# A nanobody against an XRE-family transcriptional regulator, mutation by mutation

The starting design is a 124-residue nanobody that sits with its CDR2 and neighbouring framework against a helix and adjoining loop of the target, a Xanthomonadaceae transcriptional regulator with an XRE-family helix-turn-helix domain.

Target sequence: MEDMAARIRIARLRAEMTQSQLAGRIGVTRSAVANWEISTRPKPNVANLVSIAIETNVSFEWLALGRGDIELKV

Starting nanobody: QVQLVESGGGLVQAGGSLRLSCAASERISSFSAMGWFRQAPGKEREFVAAITISRGFTDYADSVKGRFTISRDNNKNTISLQMNSLKPEDTAVYYCAAIELPRSGGYSVLKLHWGQGTQVTVSS

The two are predicted to dock like this:
């Protein structure tokens, strides 16, 4: 089972964005994104996690909890 | 069942190089991405590098940028990790991973496959 840091990186990789590109889209530093993707580092707050889900087009439930499908239902 | 088999690990002196390979039991074009993680004793498994199979988009952990290069070879059904300027802190078991997103009933279901790992030891 992947932790949230891994799910954030998977979401970004699937969207083929660099950490800088994702950071720019959600209005944070590249360093913040890099830290979110390391298991022992602080996790994003809810607002940033929602923004990650939107920008990478993944389910918030999957991103936040590891539950359900990675893709949004149509 | 997808099987991933790593090779190329070993003992090397600091400043040296190693090349890891990962062979997949299925064509790698069936995966969305493949990559490498590593785990040192007493530490959590950490991301090293990944590549998307279709377009070749690469992603690296900050600790390895500029030193490691991930590549794919669709003909040999492998990915590789060229590790240069190795440091003692690179010592770990390196695991190959593959991301498969098979569709089921109109939904993509994440499947993450792992290899058995290969030991890399960098002596000072």
């Amino acid at each position: 089972m992947e932790d949230m840091a891994a799910r954030i990186r998977i979401a970004r990789l699937r969207a083929e964005m660099t950490q800088s590109q994702l950071a720019g889209r959600i209005g944070v530093t590249r360093s913040a994104v890099a830290n979110w993707e390391i298991s022992t580092r602080p996790k994003p707050n809810v607002a940033n996690l929602v923004s990650i889900a939107i920008e990478t087009n993944v389910s918030f439930e999957w991103l936040a909890l590891g539950r359900g499908d990675i893709e949004l239902k149509v | 069942q997808v099987q991933l088999v790593e090779s190329g690990g070993g003992l090397v002196q600091a400043g040296g190089s190693l090349r890891l390979s990962c062979a997949a039991s299925e064509r790698i074009s069936s995966f969305s991405a493949m990559g490498w993680f590593r785990q040192a004793p007493g530490k959590e498994r950490e991301f090293v590098a990944a590549i998307t199979i279709s377009r070749g988009f690469t992603d690296y952990a900050d600790s390895v940028k500029g030193r490691f290069t991930i590549s794919r070879d669709n003909n040999k059904n492998t990915i590789s990790l060229q590790m240069n300027s190795l440091k003692p802190e690179d010592t770990a078991v390196y695991y190959c991973a593959a991301i498969e997103l098979p569709r089921s009933g109109g939904y993509s279901v994440l499947k993450l496959h792992w290899g058995q790992g290969t030991q890399v030891t960098v002596s000072s």

Numbering runs sequentially along each chain and follows no antibody scheme. The binder's A50, T52 and F57 gather around target L13, and its F47 rests on target R9. Salt bridges join binder R55 to target E16, binder D59 to target R9 and R12, and binder D62 to target R30. In CDR3, Y107 and S108 reach a target loop at D69 and E71.

All the structures here, and every gain, loss or tie in binding, are computational estimates rather than measurements. Each variant is built on the current lead, the best design up to that point.

## F57I+Y107G

Binder F57 lies across target L13, E16, M17 and T18, while Y107 leans on target D69. Predicted binding strength for this variant is far lower than for the starting design. The model cannot place it reliably. Losing both aromatic rings probably removes useful packing surface, though their effects cannot be separated.

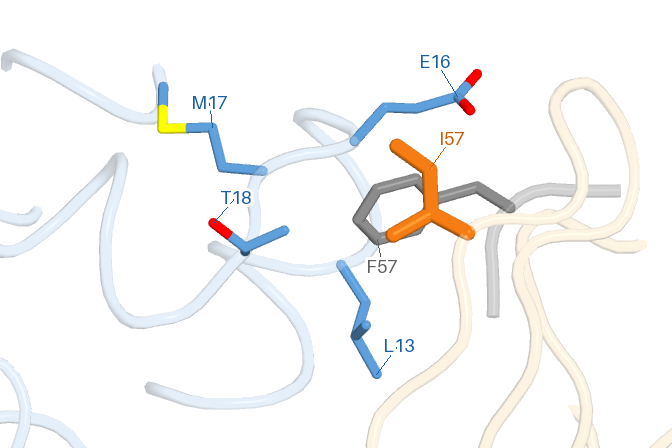
The F57I site, with the old side chain in gray, the new one in orange, and target L13, E16, M17 and T18 in blue. Dashes in these pictures mark polar contacts in a single prediction; the text goes by what most predictions agree on, which may be fewer bonds.

## T52S+L110S

Binder T52 touches target L13 and hydrogen-bonds to E16, and binder L110 just grazes target W62. Together these mutations are predicted to yield a much looser binder. No convincing binding geometry emerges. Serine keeps the hydroxyl at position 52, but both changes remove nonpolar surface, which may be the cost.

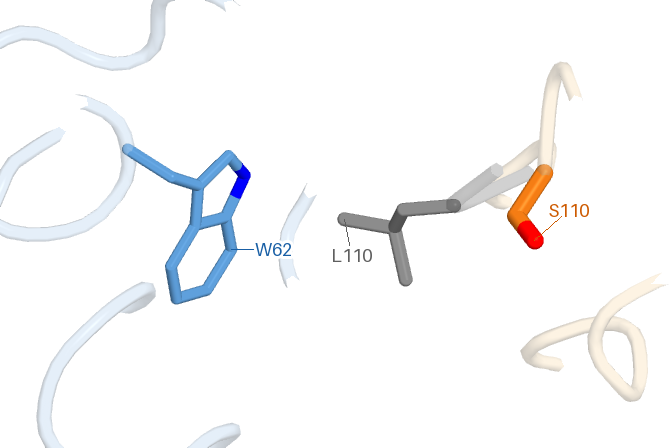
L110S beside target W62, with the variant laid onto the earlier design's pose.

## R55N+Y107F

Binder R55 lies against target E16 and forms a salt bridge with it, while Y107 contacts target D69. The variant's affinity is estimated to be far below that of the current lead. Its placement is uncertain. Neutral asparagine cannot keep the salt bridge, a plausible cause, although the missing tyrosine hydroxyl could also contribute.

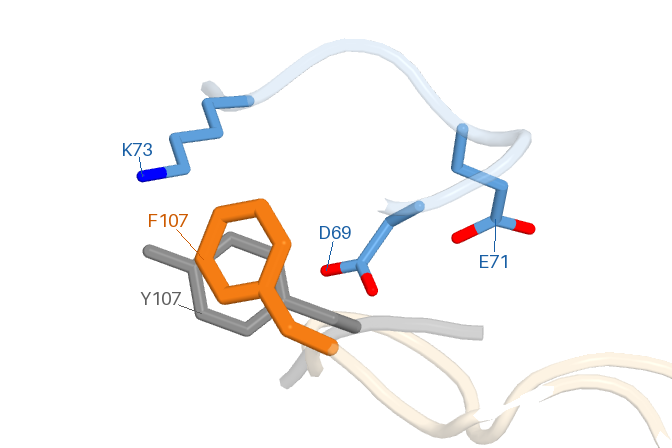
Y107F superposed on the earlier pose, with target D69, E71 and K73.

## T52Y+R103K

Binder T52 sits against target L13 and E16, whereas R103 only brushes target E71. For this variant, computed affinity falls steeply relative to the current lead. There is no dependable complex to inspect, but a tyrosine ring may be too large for the space that threonine occupies.

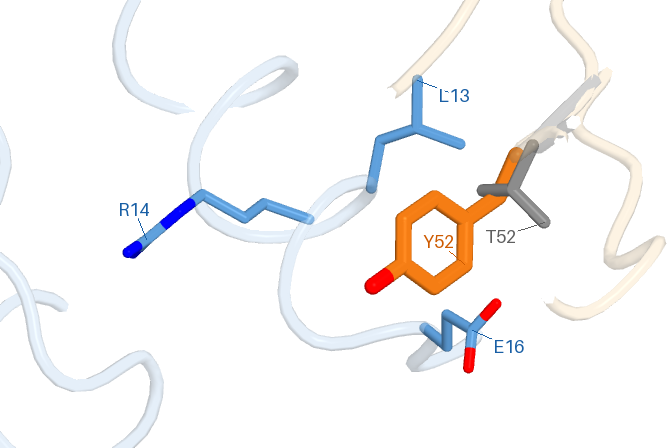
T52Y overlaid on the earlier pose, near target L13, R14 and E16.

## D59E+R103I

Binder D59 pairs with target R9 and R12, close to the like-charged E37, and binder R103 makes marginal contact with target E71. Set against the current lead, the variant is predicted to bind much more weakly. It finds no well-defined position. Glutamate keeps the charge but carries it farther out, perhaps spoiling the arginine pairing; R103I may share the blame.

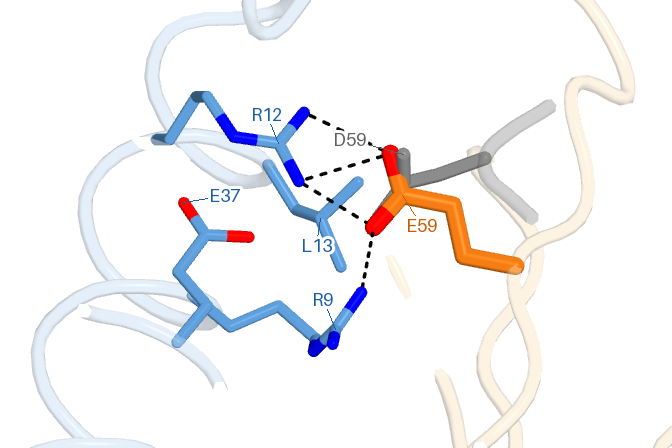
D59E with target R9, R12, L13 and E37.

## L101P+L112D

Both CDR3 leucines make only light contact, L101 with target R14 and I70, and L112 with target E2. The variant is expected to lose affinity, so the starting design remains the current lead.

P101 still skims target R14, but D112 holds no lasting contact. The binder shifts, bringing its S32 onto target R14 and E16, while its T52 leaves target L13 and E16 and its R55 stops packing against E16. Proline may constrain the loop awkwardly, and aspartate seems a poor neighbour for the acidic E2.

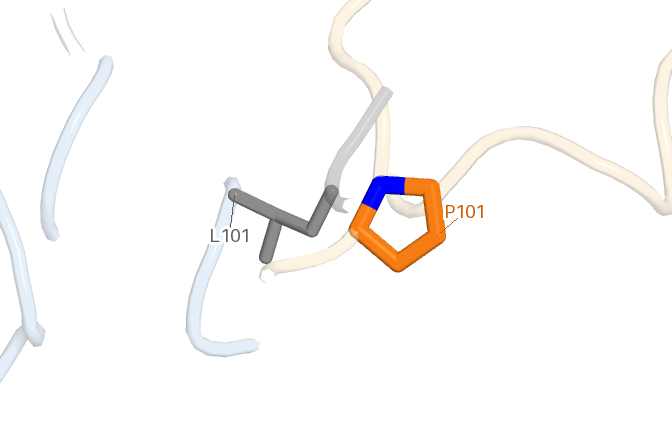
L101P, with the old binder laid onto the new pose and no target residue close enough to draw.

## P102T+L112I

Binder P102 has no persistent target partner, and L112 only just reaches target E2. These mutations are predicted to yield a tighter binder, which becomes the current lead.

T102 still makes no steady contact, but I112 packs against target E2 and hydrogen-bonds to it through its own backbone. The whole binder resettles: framework F37 meets target R9, and framework E44 engages target T40 and R41. Binder T52 loses its hydrogen bond to target E16, and binder D59 moves away from both its partner R9 and the repulsive E37. Removing proline may let CDR3 lie better, or isoleucine may simply fit better; this pair cannot tell us which.

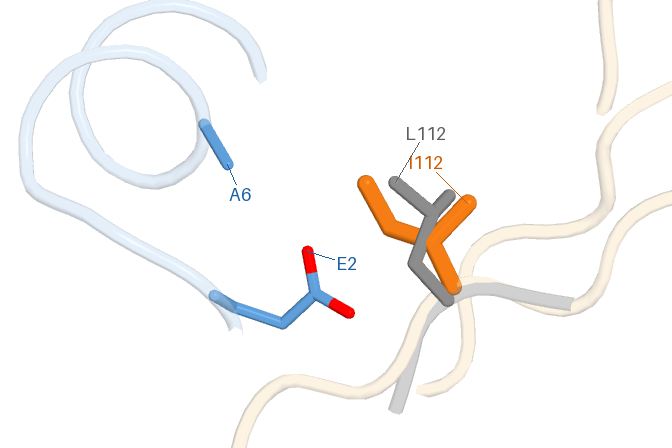
L112I near target E2 and A6, with the old binder laid onto the new pose.

## D59Y

In the new lead, binder D59 forms a salt bridge with target R12 and touches T18. The variant's affinity is estimated to be much lower than the current lead's. The model settles on no trustworthy arrangement. Here a single mutation is responsible, probably because it replaces a compact negative charge with a bulky neutral ring beside the target's arginines.

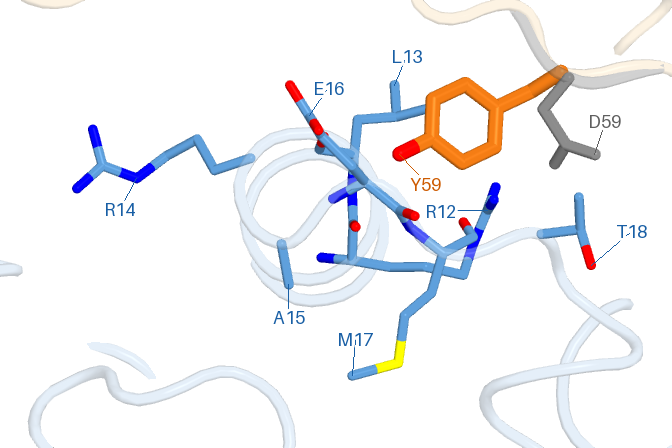
D59Y laid onto the earlier pose, alongside target residues R12 through T18.

## F57P+S108D

Binder F57 covers target L13 and E16 through T18. Binder S108 now nestles against target W62, D69 and I70, with hydrogen bonds to these and to the G68 backbone. For this variant, predicted affinity drops sharply. No clear binding mode remains. Proline removes the aromatic surface and could distort CDR2, while aspartate would bring negative charge up against target D69.

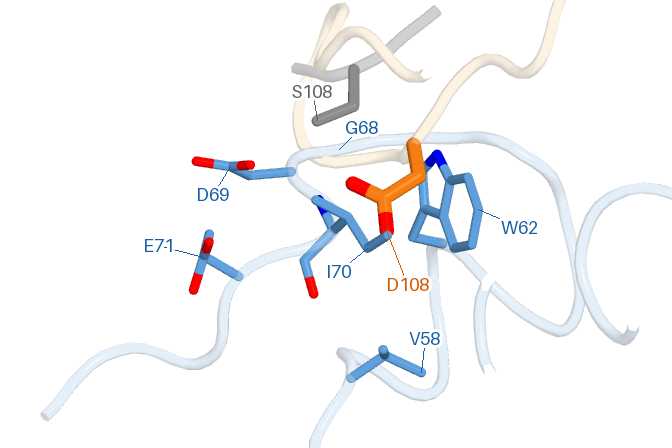
S108D superposed on the earlier pose, with target V58, W62, G68, D69, I70 and E71.

## S108H+L110T

Binder S108 is tucked against target W62 and the G68 to I70 stretch, and binder L110 now lies on target E2, A6, R7 and I10. Compared with the current lead, the variant is modelled as a far weaker binder. Its orientation is unresolved. Histidine may crowd the serine's niche, and threonine offers less hydrophobic reach than leucine.

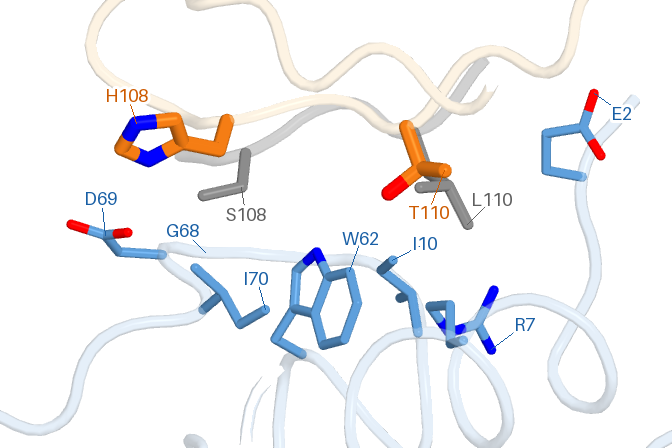
S108H+L110T overlaid on the earlier pose, with target E2, R7, I10, W62, G68, D69 and I70.

## R103N

Binder R103 forms a salt bridge with target D69 and rests against E71. The variant is expected to keep roughly the affinity of the current lead, and is not carried forward. N103 barely reaches target D69, so the lost salt bridge appears to contribute little overall.

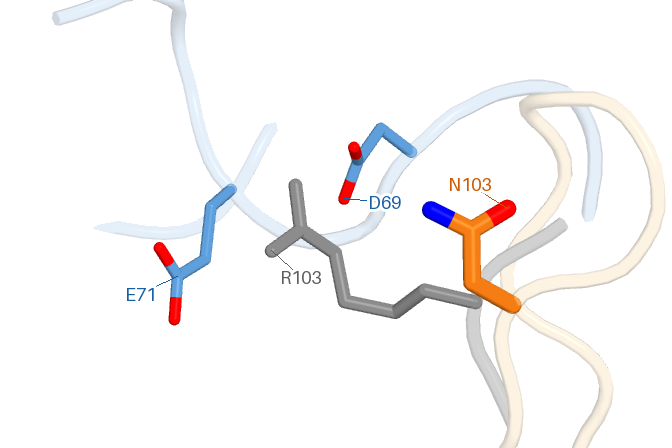
R103N with target D69 and E71.

## S104R+Y107N

Binder S104 has no stable contact with the target, and Y107 now lies against target G68. Predicted binding strength is higher than for the current lead, and both mutations are kept.

N107 hydrogen-bonds to the target's G68 backbone, while R104 finds no steady partner. Nearby, binder R103 moves its packing from target E71 to D69, and binder G106 loses a backbone hydrogen bond to D69. A small amide may suit this stretch of backbone, and the added positive charge could favor the acidic loop from a distance. Neither mutation is tested alone.

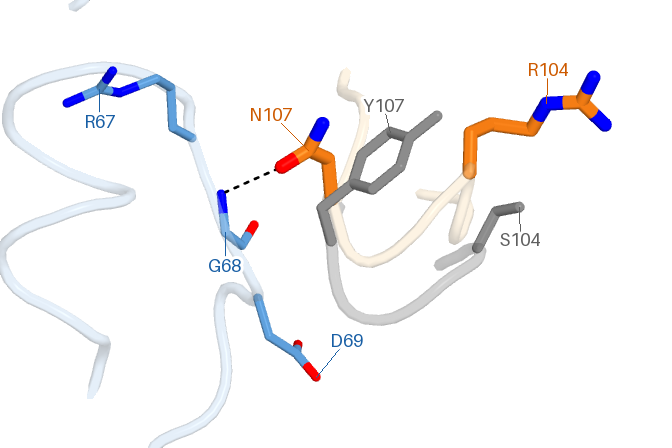
S104R+Y107N with target R67, G68 and D69.

## S32T

In the binder's CDR1, S32 makes glancing contact with target I10. The mutation is predicted to yield a binder about equivalent to the current lead, so serine stays. T32 packs against target I10 and R14, but binder L101 loses its packing on R14. One contact seems to be traded for another.

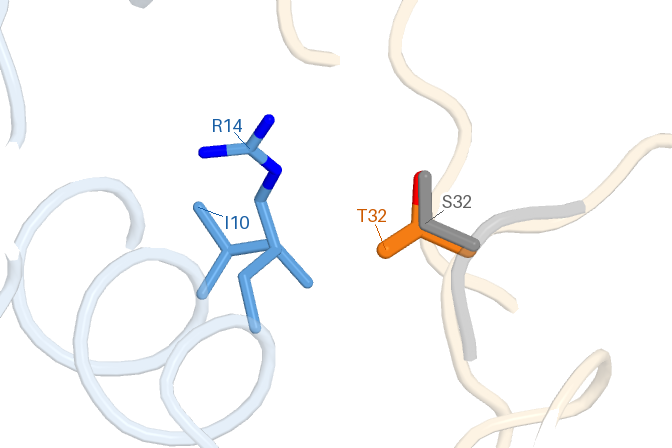
S32T with target I10 and R14.

## S108V+L110H

Binder S108 retains its hydrogen bonds around target W62 and G68 through I70, while L110 contacts target E2, A6, I10 and W62. The variant's affinity is estimated to be far lower than the current lead's. It cannot be positioned with confidence. Valine replaces a hydroxyl with branched bulk, and histidine puts a polar ring on a largely nonpolar patch; either could account for the loss.

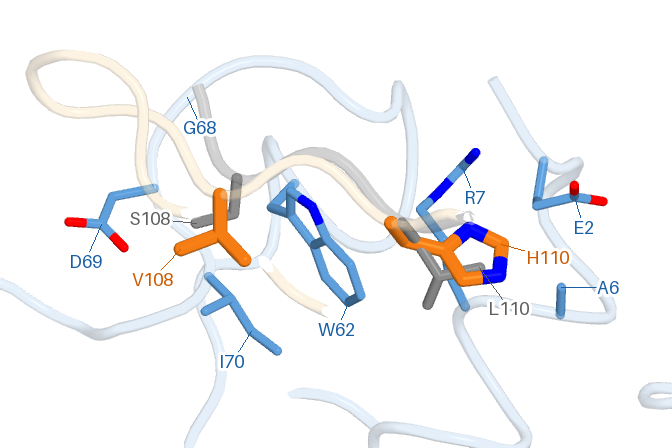
S108V+L110H laid onto the earlier pose, with target E2, A6, R7, W62, G68, D69 and I70.

## R103Y

Binder R103 both packs against target D69 and pairs with its charge. For this variant, computed affinity stays about level, and the current lead is unchanged. Y103 keeps the packing without the salt bridge. As with R103N, the charge at this position looks dispensable.

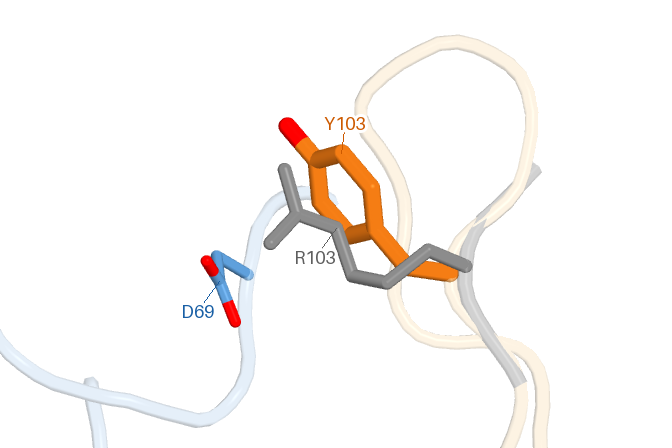
R103Y beside target D69.

## L101W

Binder L101 rests against target R14 and I70. Against the current lead, the variant is predicted to bind more tightly, and it takes over as lead.

W101 keeps those contacts and extends to target I10 and L13. The pose adjusts, restoring the hydrogen bond from binder T52 to target E16 and the salt bridge from binder D59 to target R9, while binder S108 pairs backbone to backbone with target I70. In exchange, binder E44, D59 and D62 give up, respectively, a hydrogen bond to target T40, packing on T18 and packing on R30. The broad indole probably fills the space between the target's helix and loop better than leucine does.

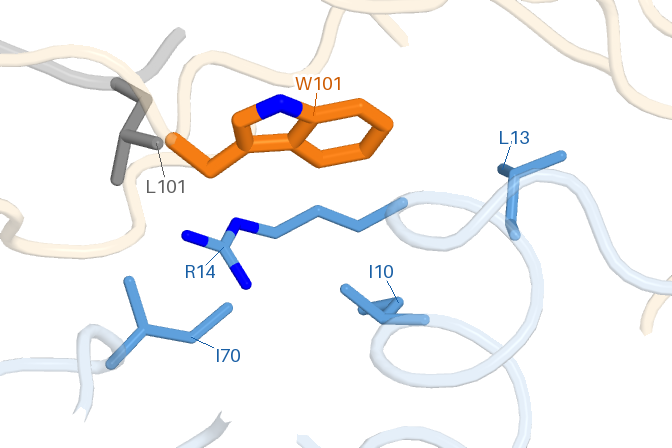
L101W with target I10, L13, R14 and I70, the old binder laid onto the new pose.

## F57Y+S108N

Binder F57 still spans target L13, E16, M17 and T18. Binder S108 now hydrogen-bonds to the target's I70 backbone and to E71, against which it also packs. The variant is expected to lose a great deal of affinity, and is set aside.

Y57 stays on target L13 and E16 but exchanges packing on M17 and T18 for hydrogen bonds to their backbone. N108 keeps target E71 and loses the backbone link to I70. The new polar contacts may not repay what is lost, but these modest changes do not fully explain so large a drop.

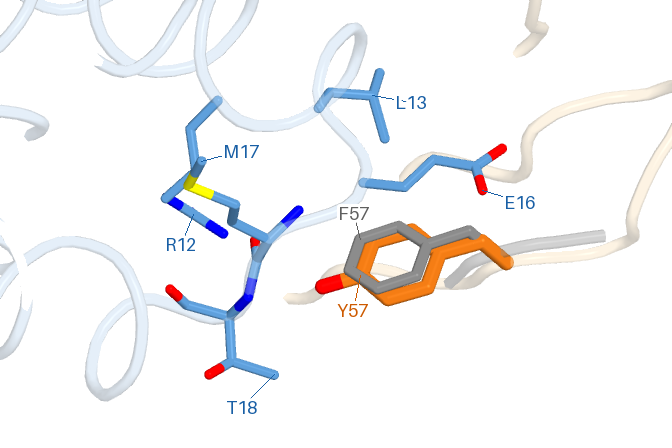
F57Y with target R12, L13, E16, M17 and T18.

## The final design: L101W+P102T+S104R+Y107N+L112I

The best design overall is the lead reached with L101W. It is predicted to bind far more tightly than the starting nanobody, and its interface is modelled with confidence.

Final nanobody: QVQLVESGGGLVQAGGSLRLSCAASERISSFSAMGWFRQAPGKEREFVAAITISRGFTDYADSVKGRFTISRDNNKNTISLQMNSLKPEDTAVYYCAAIEWTRRGGNSVLKIHWGQGTQVTVSS

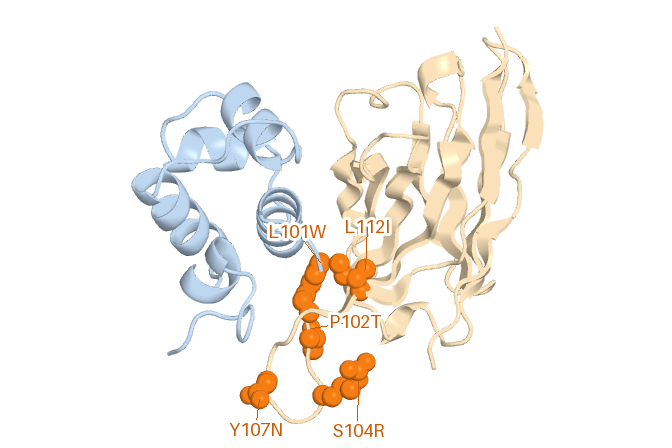
The whole final complex, with the target in pale blue, the binder in pale orange, and side chains that differ from the start as orange spheres.

## What this target wants from a binder

The predictions favor hydrophobic cover over target I10, L13, W62 and I70. In CDR3, that means a large aromatic at 101, the only gain traced to a single mutation, and leucine at 110. In CDR2, it means A50, a compact T52 and phenylalanine at 57. Around this core they favor complementary charges: binder D59 against target R9 and R12, and binder R55 against target E16. Framework F47 and D62 also contact the target, at R9 and R30, but are never varied.

Along the target's G68 to E71 stretch, the predictions favor small polar binder residues, particularly serine at 108. Binder N107 with R104, and T102 with I112, are supported only as pairs, and none is among the final model's main contacts. Binder positions 32 and 103 tolerate the single mutations tried without benefit.

The clearest thing to avoid is tyrosine in place of binder D59. Predicted binding also suffers in every variant that replaces binder T52, R55, F57, S108 or L110, lengthens D59, or combines proline at 101 with aspartate at 112. Those mutations all come in pairs, so the case against any one of them remains an inference.